Nanobody mutations against a bacterial ChrR-like cupin

The target was a bacterial ChrR-like cupin domain-containing protein, possibly one domain of a longer chain.

Target sequence: MNLTDGYVAAAVENAPVKELFPGIRLRSLWTGDNGAKAHVLEMDPGTSWEGLDVHEPGPEEVFVVSGTFNDGARDYPAGTFIHAPAGSSHIPQTTTGCTLFVFYPEG

Starting nanobody sequence: QVQLQESGGGLVEAGGSLRLSCLGSGLISSFDAIGWFRQAPGKEREFVASINRRGTYINYADSVKGRFTISRDNAKNTVYLQMSSLKPEDTAVYYCAGANRFRPNVWGQGTQVTVSS

Here is the predicted structure of the unmutated complex.
């Protein structure tokens, strides 16, 4: 019996990493056959996106794993889920540092 | 690749109006969104307004809501910021920025807006 056939598991500490801005890292956990993506975004304390972070082609689903995330307008503590509609944008930033799980169902 | 150039800045009295333009060297529709930012002397650059490619999501900073309007004219390859009811606090260099996901924004050189009291 192959109950977990097709499972993909990725530990964050082993995931490929790209530094998007100084102190802000994107870790790639999984890309699905349909182009969906699962990432972890790590932001060091006192960091901010340099400009707009826009959500295209589709929406972005965010869960705040640790710390406090600010979207340019309001704070979201750990344990918060955020749905960002396709076409929307924000300015990710953090005073405390934060870690986010980010899912892009449409890539 | 696509470069952005602002224009339309100048000196204006409080309560006045000004329209800024952001023109692309290539199609601005290549950006998923265009935003306006501003930076006053000694301060951090701050968000002013944004518009996505389709025009379905428009955002404003609280400090400019009701006074500023962002719009786009694809035939002229230009994004505009119509500013009205200007205040001395609006004095800054205004920058437009083109955004695509996971890439650094492309920034214009800026245009100075000075609002006298």
């Amino acid at each position: 019996m192959n109950l977990t056939d097709g499972y993909v598991a990725a530990a964050v500490e082993n995931a490929p990493v790209k530094e998007l801005f100084p102190g802000i890292r994107l870790r790639s956990l999984w890309t699905g056959d349909n182009g969906a993506k699962a990432h972890v975004l790590e932001m060091d304390p006192g960091t901010s996106w340099e400009g707009l972070d826009v959500h295209e082609p589709g929406p972005e689903e965010v869960f705040v794993v640790s710390g406090t995330f600010n979207d340019g307008a309001r704070d979201y503590p750990a344990g918060t889920f955020i749905h960002a509609p396709a076409g929307s944008s924000h300015i990710p930033q953090t005073t405390t540092g934060c870690t986010l799980f980010v899912f892009y169902p449409e890539g | 690749q696509v470069q952005l150039q602002e224009s339309g800045g100048g000196l204006v009295e409080a309560g006045g109006s000004l329209r800024l333009s952001c023109l692309g060297s290539g199609l601005i529709s290549s950006f998923d969104a265009i935003g306006w930012f501003r930076q006053a002397p000694g301060k951090e650059r701050e968000f002013v307004a944004s518009i996505n490619r389709r025009g379905t999501y428009i955002n404003y900073a609280d400090s400019v809501k009701g006074r500023f309007t962002i719009s786009r004219d694809n035939a002229k390859n230009t994004v505009y910021l119509q500013m009205s009811s200007l205040k001395p606090e609006d004095t800054a260099v205004y920058y437009c920025a083109g955004a695509n996901r996971f890439r650094p924004n492309v920034w214009g050189q800026g245009t100075q807006v000075t609002v006298s009291s």

The site comprised strands and loops around target residues Gly51 to Glu56 and Pro85 to Ile91, together with target Leu26, His39 and Tyr104. Numbering was sequential along each chain and followed no antibody scheme. No nanobody was made or assayed, and all structures and binding effects were computed. The starting design was the first lead.

Trial 1. Asn52Gln+Arg101Tyr was evaluated for its effect on binding, and the prediction was strongly unfavorable. In the current lead, CDR2 Asn52 lay against target Gly87, while CDR3 Arg101 hydrogen-bonded to the backbone of target Glu56 and Gly107. The variant could not be placed reliably, and either mutation may have been responsible.

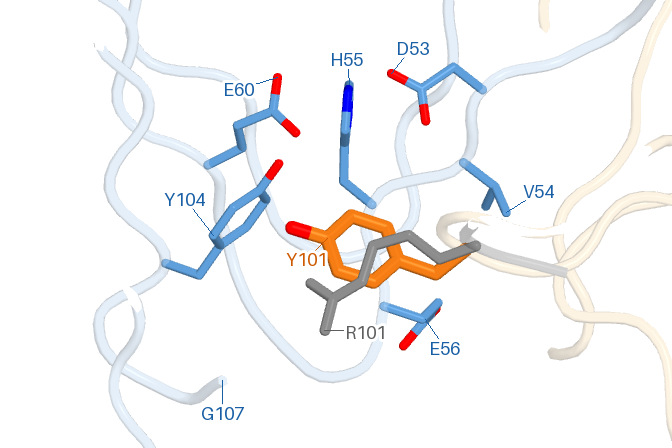
Arg101Tyr overlaid on the earlier pose near target Glu56, Tyr104 and Gly107, with the old side chain gray, the new one orange and target residues blue. Here and below, any dashes link polar atoms that lie close in one sampled model; some don't hold up in repeat predictions, and the text doesn't count them.

Trial 2. Tyr57Trp+Ala99Tyr appeared in the model to compromise binding severely. CDR2 Tyr57 had covered target Pro85 to Ser88, and CDR3 Ala99 had rested on target Leu52. No dependable binding mode emerged, perhaps because one or both larger rings did not fit.

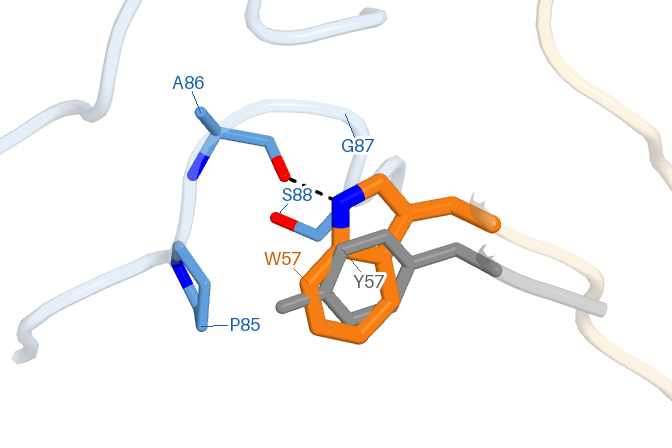
Tyr57Trp beside target Pro85 to Ser88.

Trial 3. For the Arg101Gln+Phe102Leu variant, predicted binding strength grew, and it became the current lead. Gln101 kept the hydrogen bonds to the backbone of target Glu56 and Gly107 while removing a positive charge near target Lys37. In CDR3, Leu102 retained the packing on target Leu26 and Tyr104 but not His39. Relief of charge repulsion was a plausible cause, although neither mutation was tried alone.

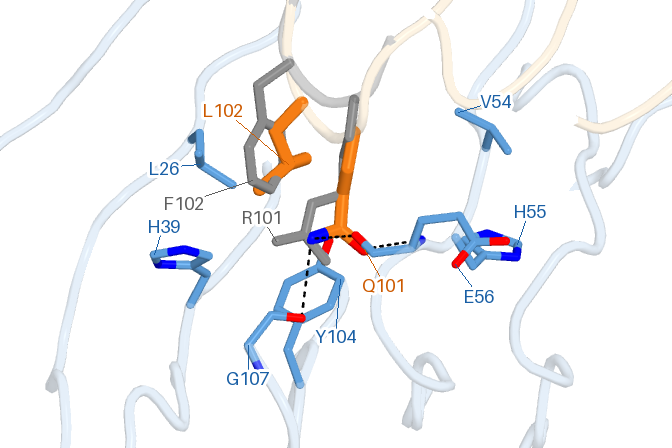
Arg101Gln+Phe102Leu with target Leu26, His39, Glu56, Tyr104 and Gly107.

Trial 4. Asp32Arg, in CDR1, received a strongly unfavorable binding prediction. Like the aspartate, Arg32 lay against target Val54 and Glu56, and nanobody Arg53 gained a salt bridge to that glutamate. These contacts did not explain the loss.

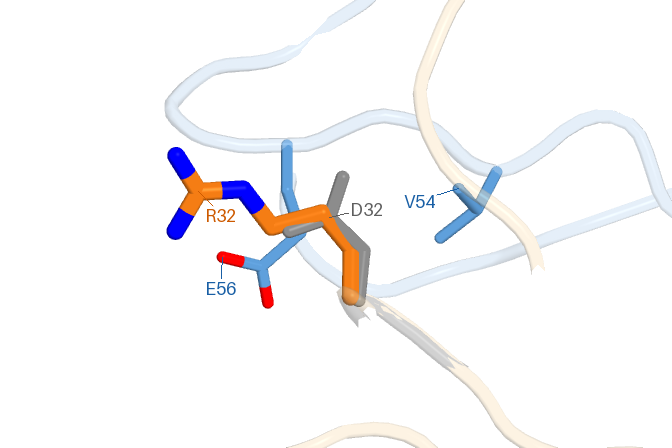
Asp32Arg beside target Val54 and Glu56.

Trial 5. Gln101Val+Leu102Gln appeared to weaken modelled binding greatly. Val101 touched target Val54 and Glu56, but its nonpolar side chain could not replace the glutamine's hydrogen bonds. Gln102 only grazed target Leu26 and Tyr104, where leucine had packed. Both losses may have contributed.

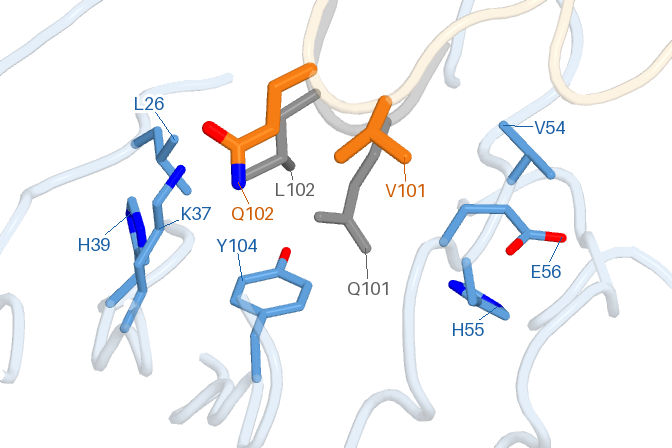
Gln101Val+Leu102Gln with target Leu26, Val54, Glu56 and Tyr104.

Trial 6. For the Asn105Trp variant, predicted binding strength shrank sharply. CDR3 Asn105 had sat against target Gly51 and hydrogen-bonded to the backbone of target Leu52. Tryptophan left the complex without a credible pose, suggesting that this close approach to the target backbone suited a small polar side chain.

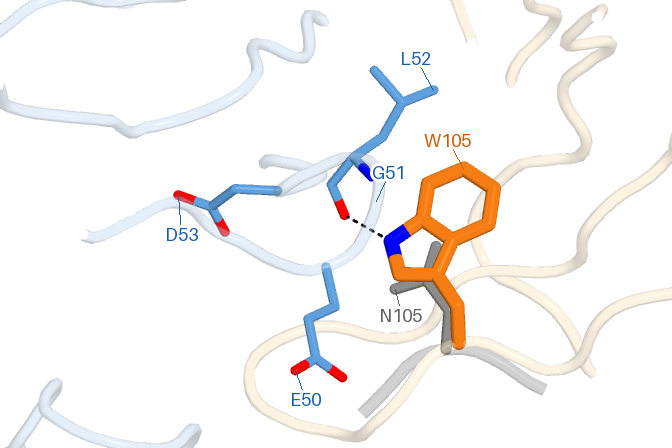
Asn105Trp beside target Glu50 to Asp53.

Trial 7. Asn52Tyr+Gln101Trp was evaluated, and the computed effect was highly unfavorable. In the current lead, Asn52 hydrogen-bonded to the backbone of target Gly87, and Gln101 to that of target Glu56 and Gly107. With both amides replaced by aromatic rings, no reliable pose was found, possibly reflecting crowding or lost hydrogen bonds.

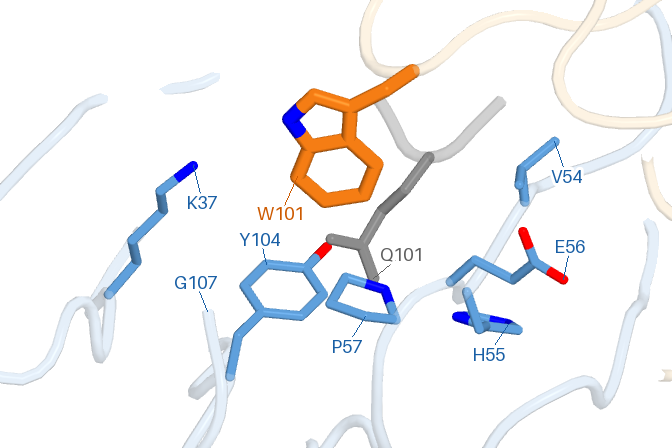
Gln101Trp near target Glu56, Tyr104 and Gly107.

Trial 8. Asn100Ser+Leu102Gln appeared to compromise predicted binding. CDR3 position 100 only brushed target Val54 with either side chain. Gln102 exchanged the packing on target Leu26 and Tyr104 for a hydrogen bond to target Lys37. That exchange was the likelier cause, and added packing by nanobody Ala99 and Gln101 evidently did not compensate.

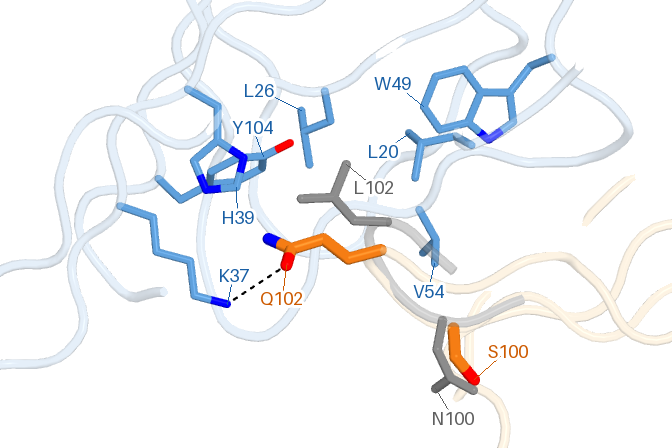
Asn100Ser+Leu102Gln with target Leu26, Lys37, Val54 and Tyr104.

Trial 9. For the Asn100Gly variant, modelled binding strength grew, making it the current lead. Where asparagine had scarcely touched target Val54, Gly100 formed a backbone-to-backbone hydrogen bond with it. The backbone of nanobody Leu102 also bonded to target Asp53, while nanobody Ser50 eased away from target Leu52. The mutation probably let CDR3 settle closer to this target strand.

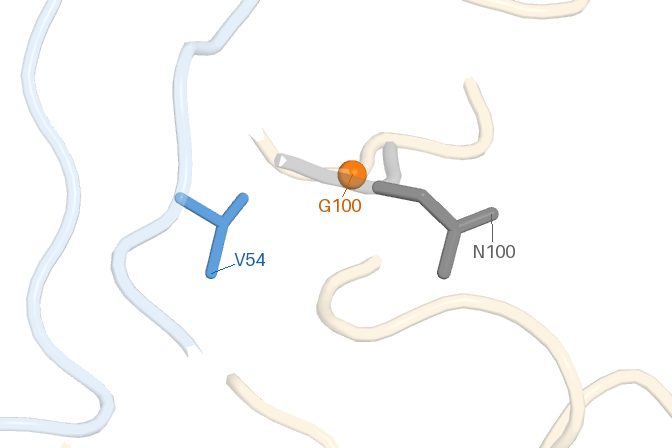
Asn100Gly beside target Val54.

Trial 10. Leu102Gly was assessed, and the prediction was strongly unfavorable. Leucine had packed on target Leu26, Trp49 and Tyr104, whereas glycine merely skimmed target Lys18. The backbone hydrogen bonds from nanobody residues 100 and 102 to target Val54 and Asp53 also disappeared. The leucine thus seemed both to fill a hydrophobic patch and to hold the loop in place.

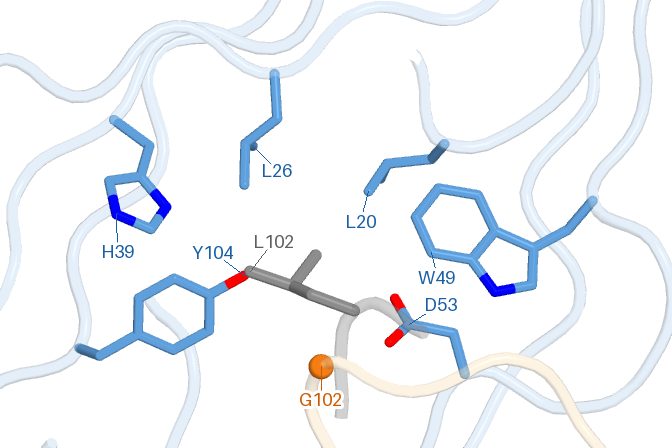
Leu102Gly with target Leu26, Trp49, Asp53 and Tyr104.

Trial 11. Asp32Gly+Arg54Lys appeared to boost predicted binding and became the current lead. Asp32 had lain against target Val54 and Glu56; Gly32 instead hydrogen-bonded to Glu56 through its backbone, and nanobody Arg53 gained a salt bridge to the same residue. CDR2 position 54 had no stable contact immediately before or after the change. Removing an acid beside the target glutamate may have helped, but the mutations were not separated.

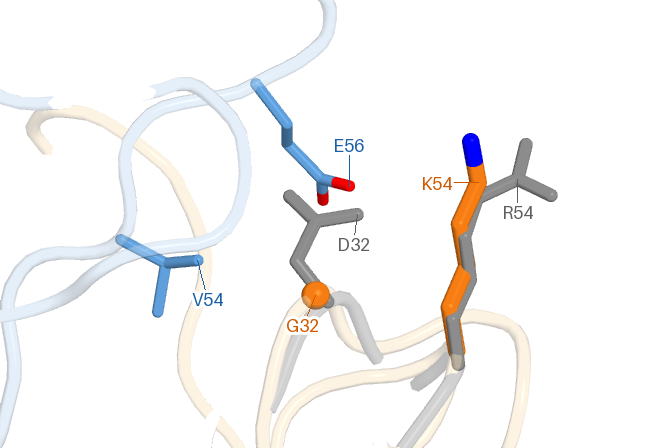
Asp32Gly+Arg54Lys with target Val54 and Glu56.

Trial 12. For the Tyr57Met variant, predicted binding strength persisted at about the same level, and the current lead was kept. Methionine preserved the packing on target Gly87 and Ser88 and reached target Pro85, while nanobody Asn52 lost its hydrogen bond to target Gly87. An aromatic ring seemed unnecessary here.

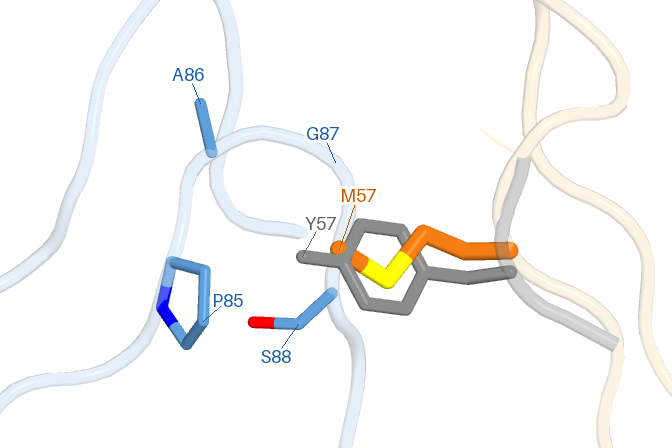
Tyr57Met beside target Pro85 to Ser88.

Trial 13. Gly35Tyr+Gly100Asn drew a highly unfavorable prediction. Gly35, at the end of CDR1, had lightly touched target Leu52, and Gly100 had bonded to the backbone of target Val54. The variant had no trustworthy pose. Since earlier leads had accommodated Asn100, crowding by Tyr35 was the stronger suspect.

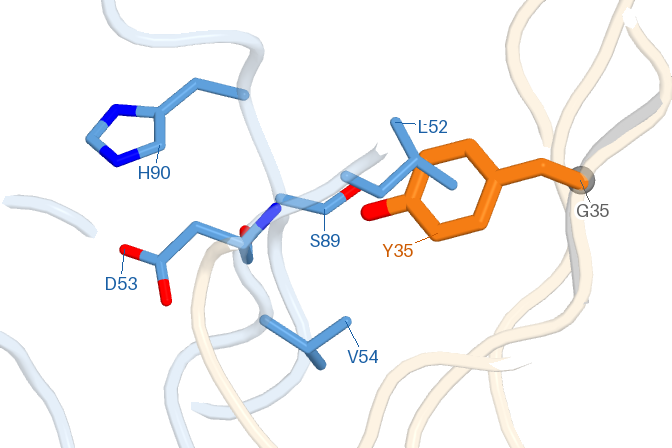
Gly35Tyr overlaid on the earlier pose near target Leu52, Asp53 and Val54.

Trial 14. Ala99Val+Gln101Leu appeared in the model to compromise binding severely. Ala99 had packed on target Leu52, and Gln101 had contacted target Tyr104 and hydrogen-bonded to the backbone of target Glu56. No reliable complex was obtained. Valine may have been too bulky, and leucine lacked a side-chain hydrogen-bond donor.

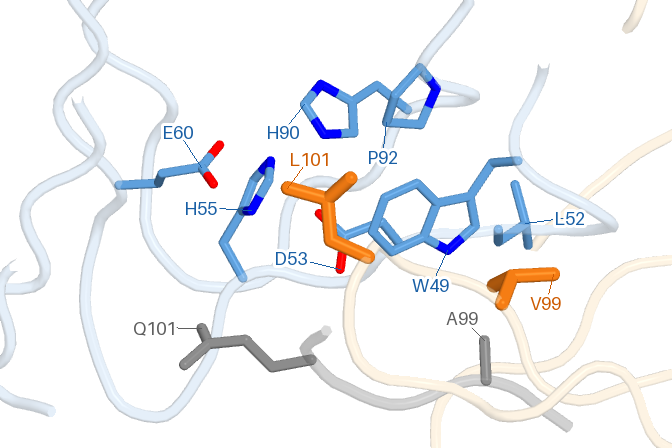
Ala99Val+Gln101Leu overlaid on the earlier pose near target Trp49, Leu52, Asp53 and His55.

Trial 15. For the Tyr57Thr+Gly100Phe variant, computed binding strength was essentially unchanged, and the current lead was retained. Thr57 kept contact with target Gly87 but not Ser88. Phe100 preserved the backbone hydrogen bond with target Val54, which therefore did not require glycine. New packing of nanobody Pro104 on target Phe21 may have offset the loss of hydrogen bonds from nanobody Gly32 and Asn52.

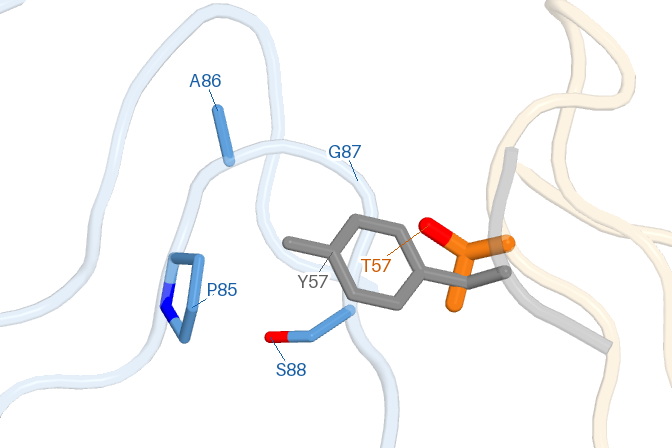
Tyr57Thr beside target Pro85 to Ser88.

Trial 16. Gly32Phe+Ser50Pro was evaluated, and the prediction was strongly unfavorable. Phe32 packed on target Val54 and Glu56 in place of glycine's backbone hydrogen bond. In CDR2, Pro50 grazed target Leu52 and Ser89 as serine had, but nanobody Asn52 lost its bond to target Gly87. Bulk at position 32 or backbone distortion by proline could have been responsible.

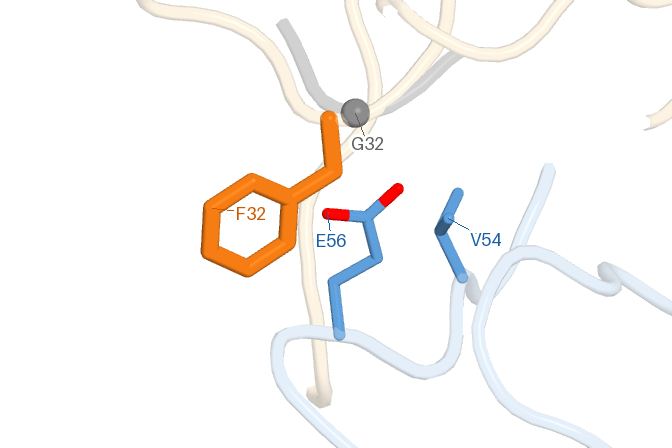
Gly32Phe beside target Val54 and Glu56.

Trial 17. Gly100Val+Leu102Ser appeared to reduce modelled binding. Val100 lost the backbone hydrogen bond with target Val54, and nanobody Gly32 lost its bond to target Glu56. Ser102 hydrogen-bonded to target Tyr104 but gave up leucine's packing and its backbone bond to target Asp53. As in trial 8, a polar contact seemed a poor substitute for hydrophobic packing.

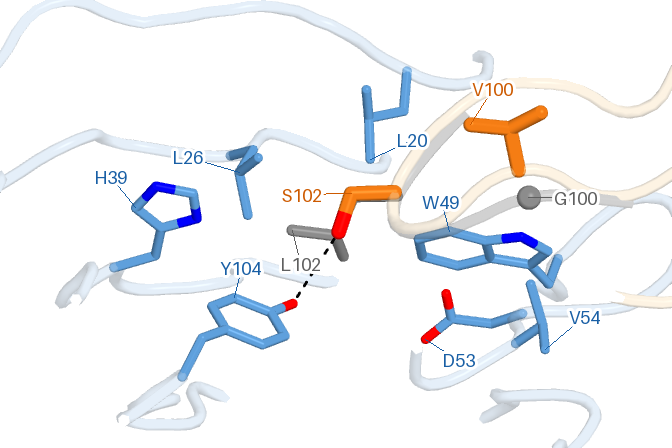
Gly100Val+Leu102Ser with target Leu26, Trp49, Asp53, Val54 and Tyr104.

Trial 18. For the Asn52Tyr+Ala99Lys variant, predicted binding strength fell steeply. Asn52 had bonded to the backbone of target Gly87, and Ala99 had rested on target Leu52. The variant could not be positioned with confidence. Both replacements were larger, and lysine brought a charge to a nonpolar contact, but their effects could not be distinguished.

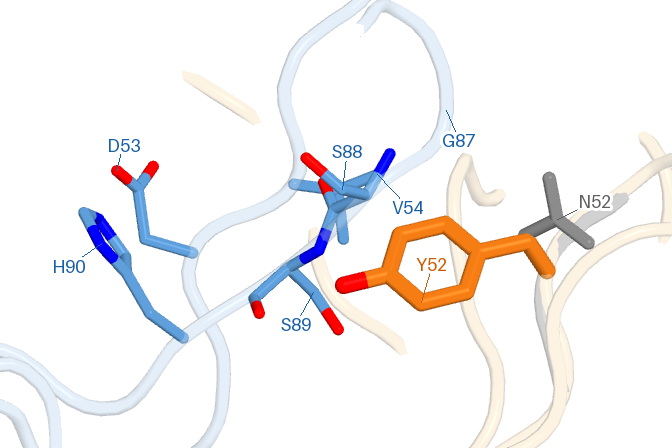
Asn52Tyr overlaid on the earlier pose near target Gly87, Ser88 and Ser89.

Trial 19. Ser50Arg was assessed, and the computed effect was highly unfavorable. Serine had made only glancing contact with target Leu52 and Ser89, whereas arginine packed on both and hydrogen-bonded to Ser89, including its backbone. The added contacts did not account for the result, although burying a large charged group may have been costly.

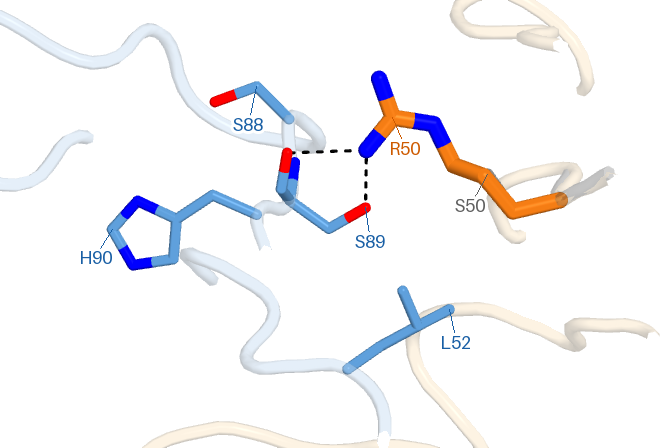
Ser50Arg with target Leu52 and Ser89.

The best design was the lead from trial 11, carrying Asp32Gly+Arg54Lys+Asn100Gly+Arg101Gln+Phe102Leu. Its interface was modelled with confidence, and its predicted binding was much better than that of the starting nanobody.

Final nanobody sequence: QVQLQESGGGLVEAGGSLRLSCLGSGLISSFGAIGWFRQAPGKEREFVASINRKGTYINYADSVKGRFTISRDNAKNTVYLQMSSLKPEDTAVYYCAGAGQLRPNVWGQGTQVTVSS

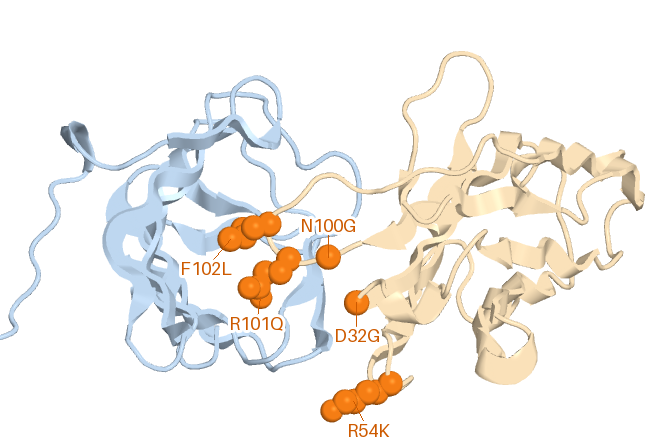
The final complex, with the target pale blue, the nanobody pale orange and side chains that differ from the start shown as orange spheres.

Overall, the predictions favored a CDR3 lying close along target Leu52 to Glu56. They favored hydrophobic leucine at nanobody position 102, against target Leu26, Trp49 and Tyr104, and a neutral hydrogen-bond donor, glutamine, at 101. Asn105 bonded to the backbone of target Leu52, and position 100 needed a residue compatible with backbone pairing to target Val54, as glycine and phenylalanine were. Target Glu56 was best met by nanobody Gly32 and Arg53. Framework Phe37, Phe47 and Trp107, which were never varied, covered the patch formed by target Gly51, Leu52 and Ile91, while position 57 tolerated methionine or threonine.

The predictions disfavored glycine or polar residues at nanobody position 102, arginine at 32 or 50, and tryptophan at 105. Larger residues at 35, 52 and 99, and hydrophobic or aromatic ones at 101, also fared poorly, although these were tried only in pairs. Additional contacts alone did not ensure stronger predicted binding.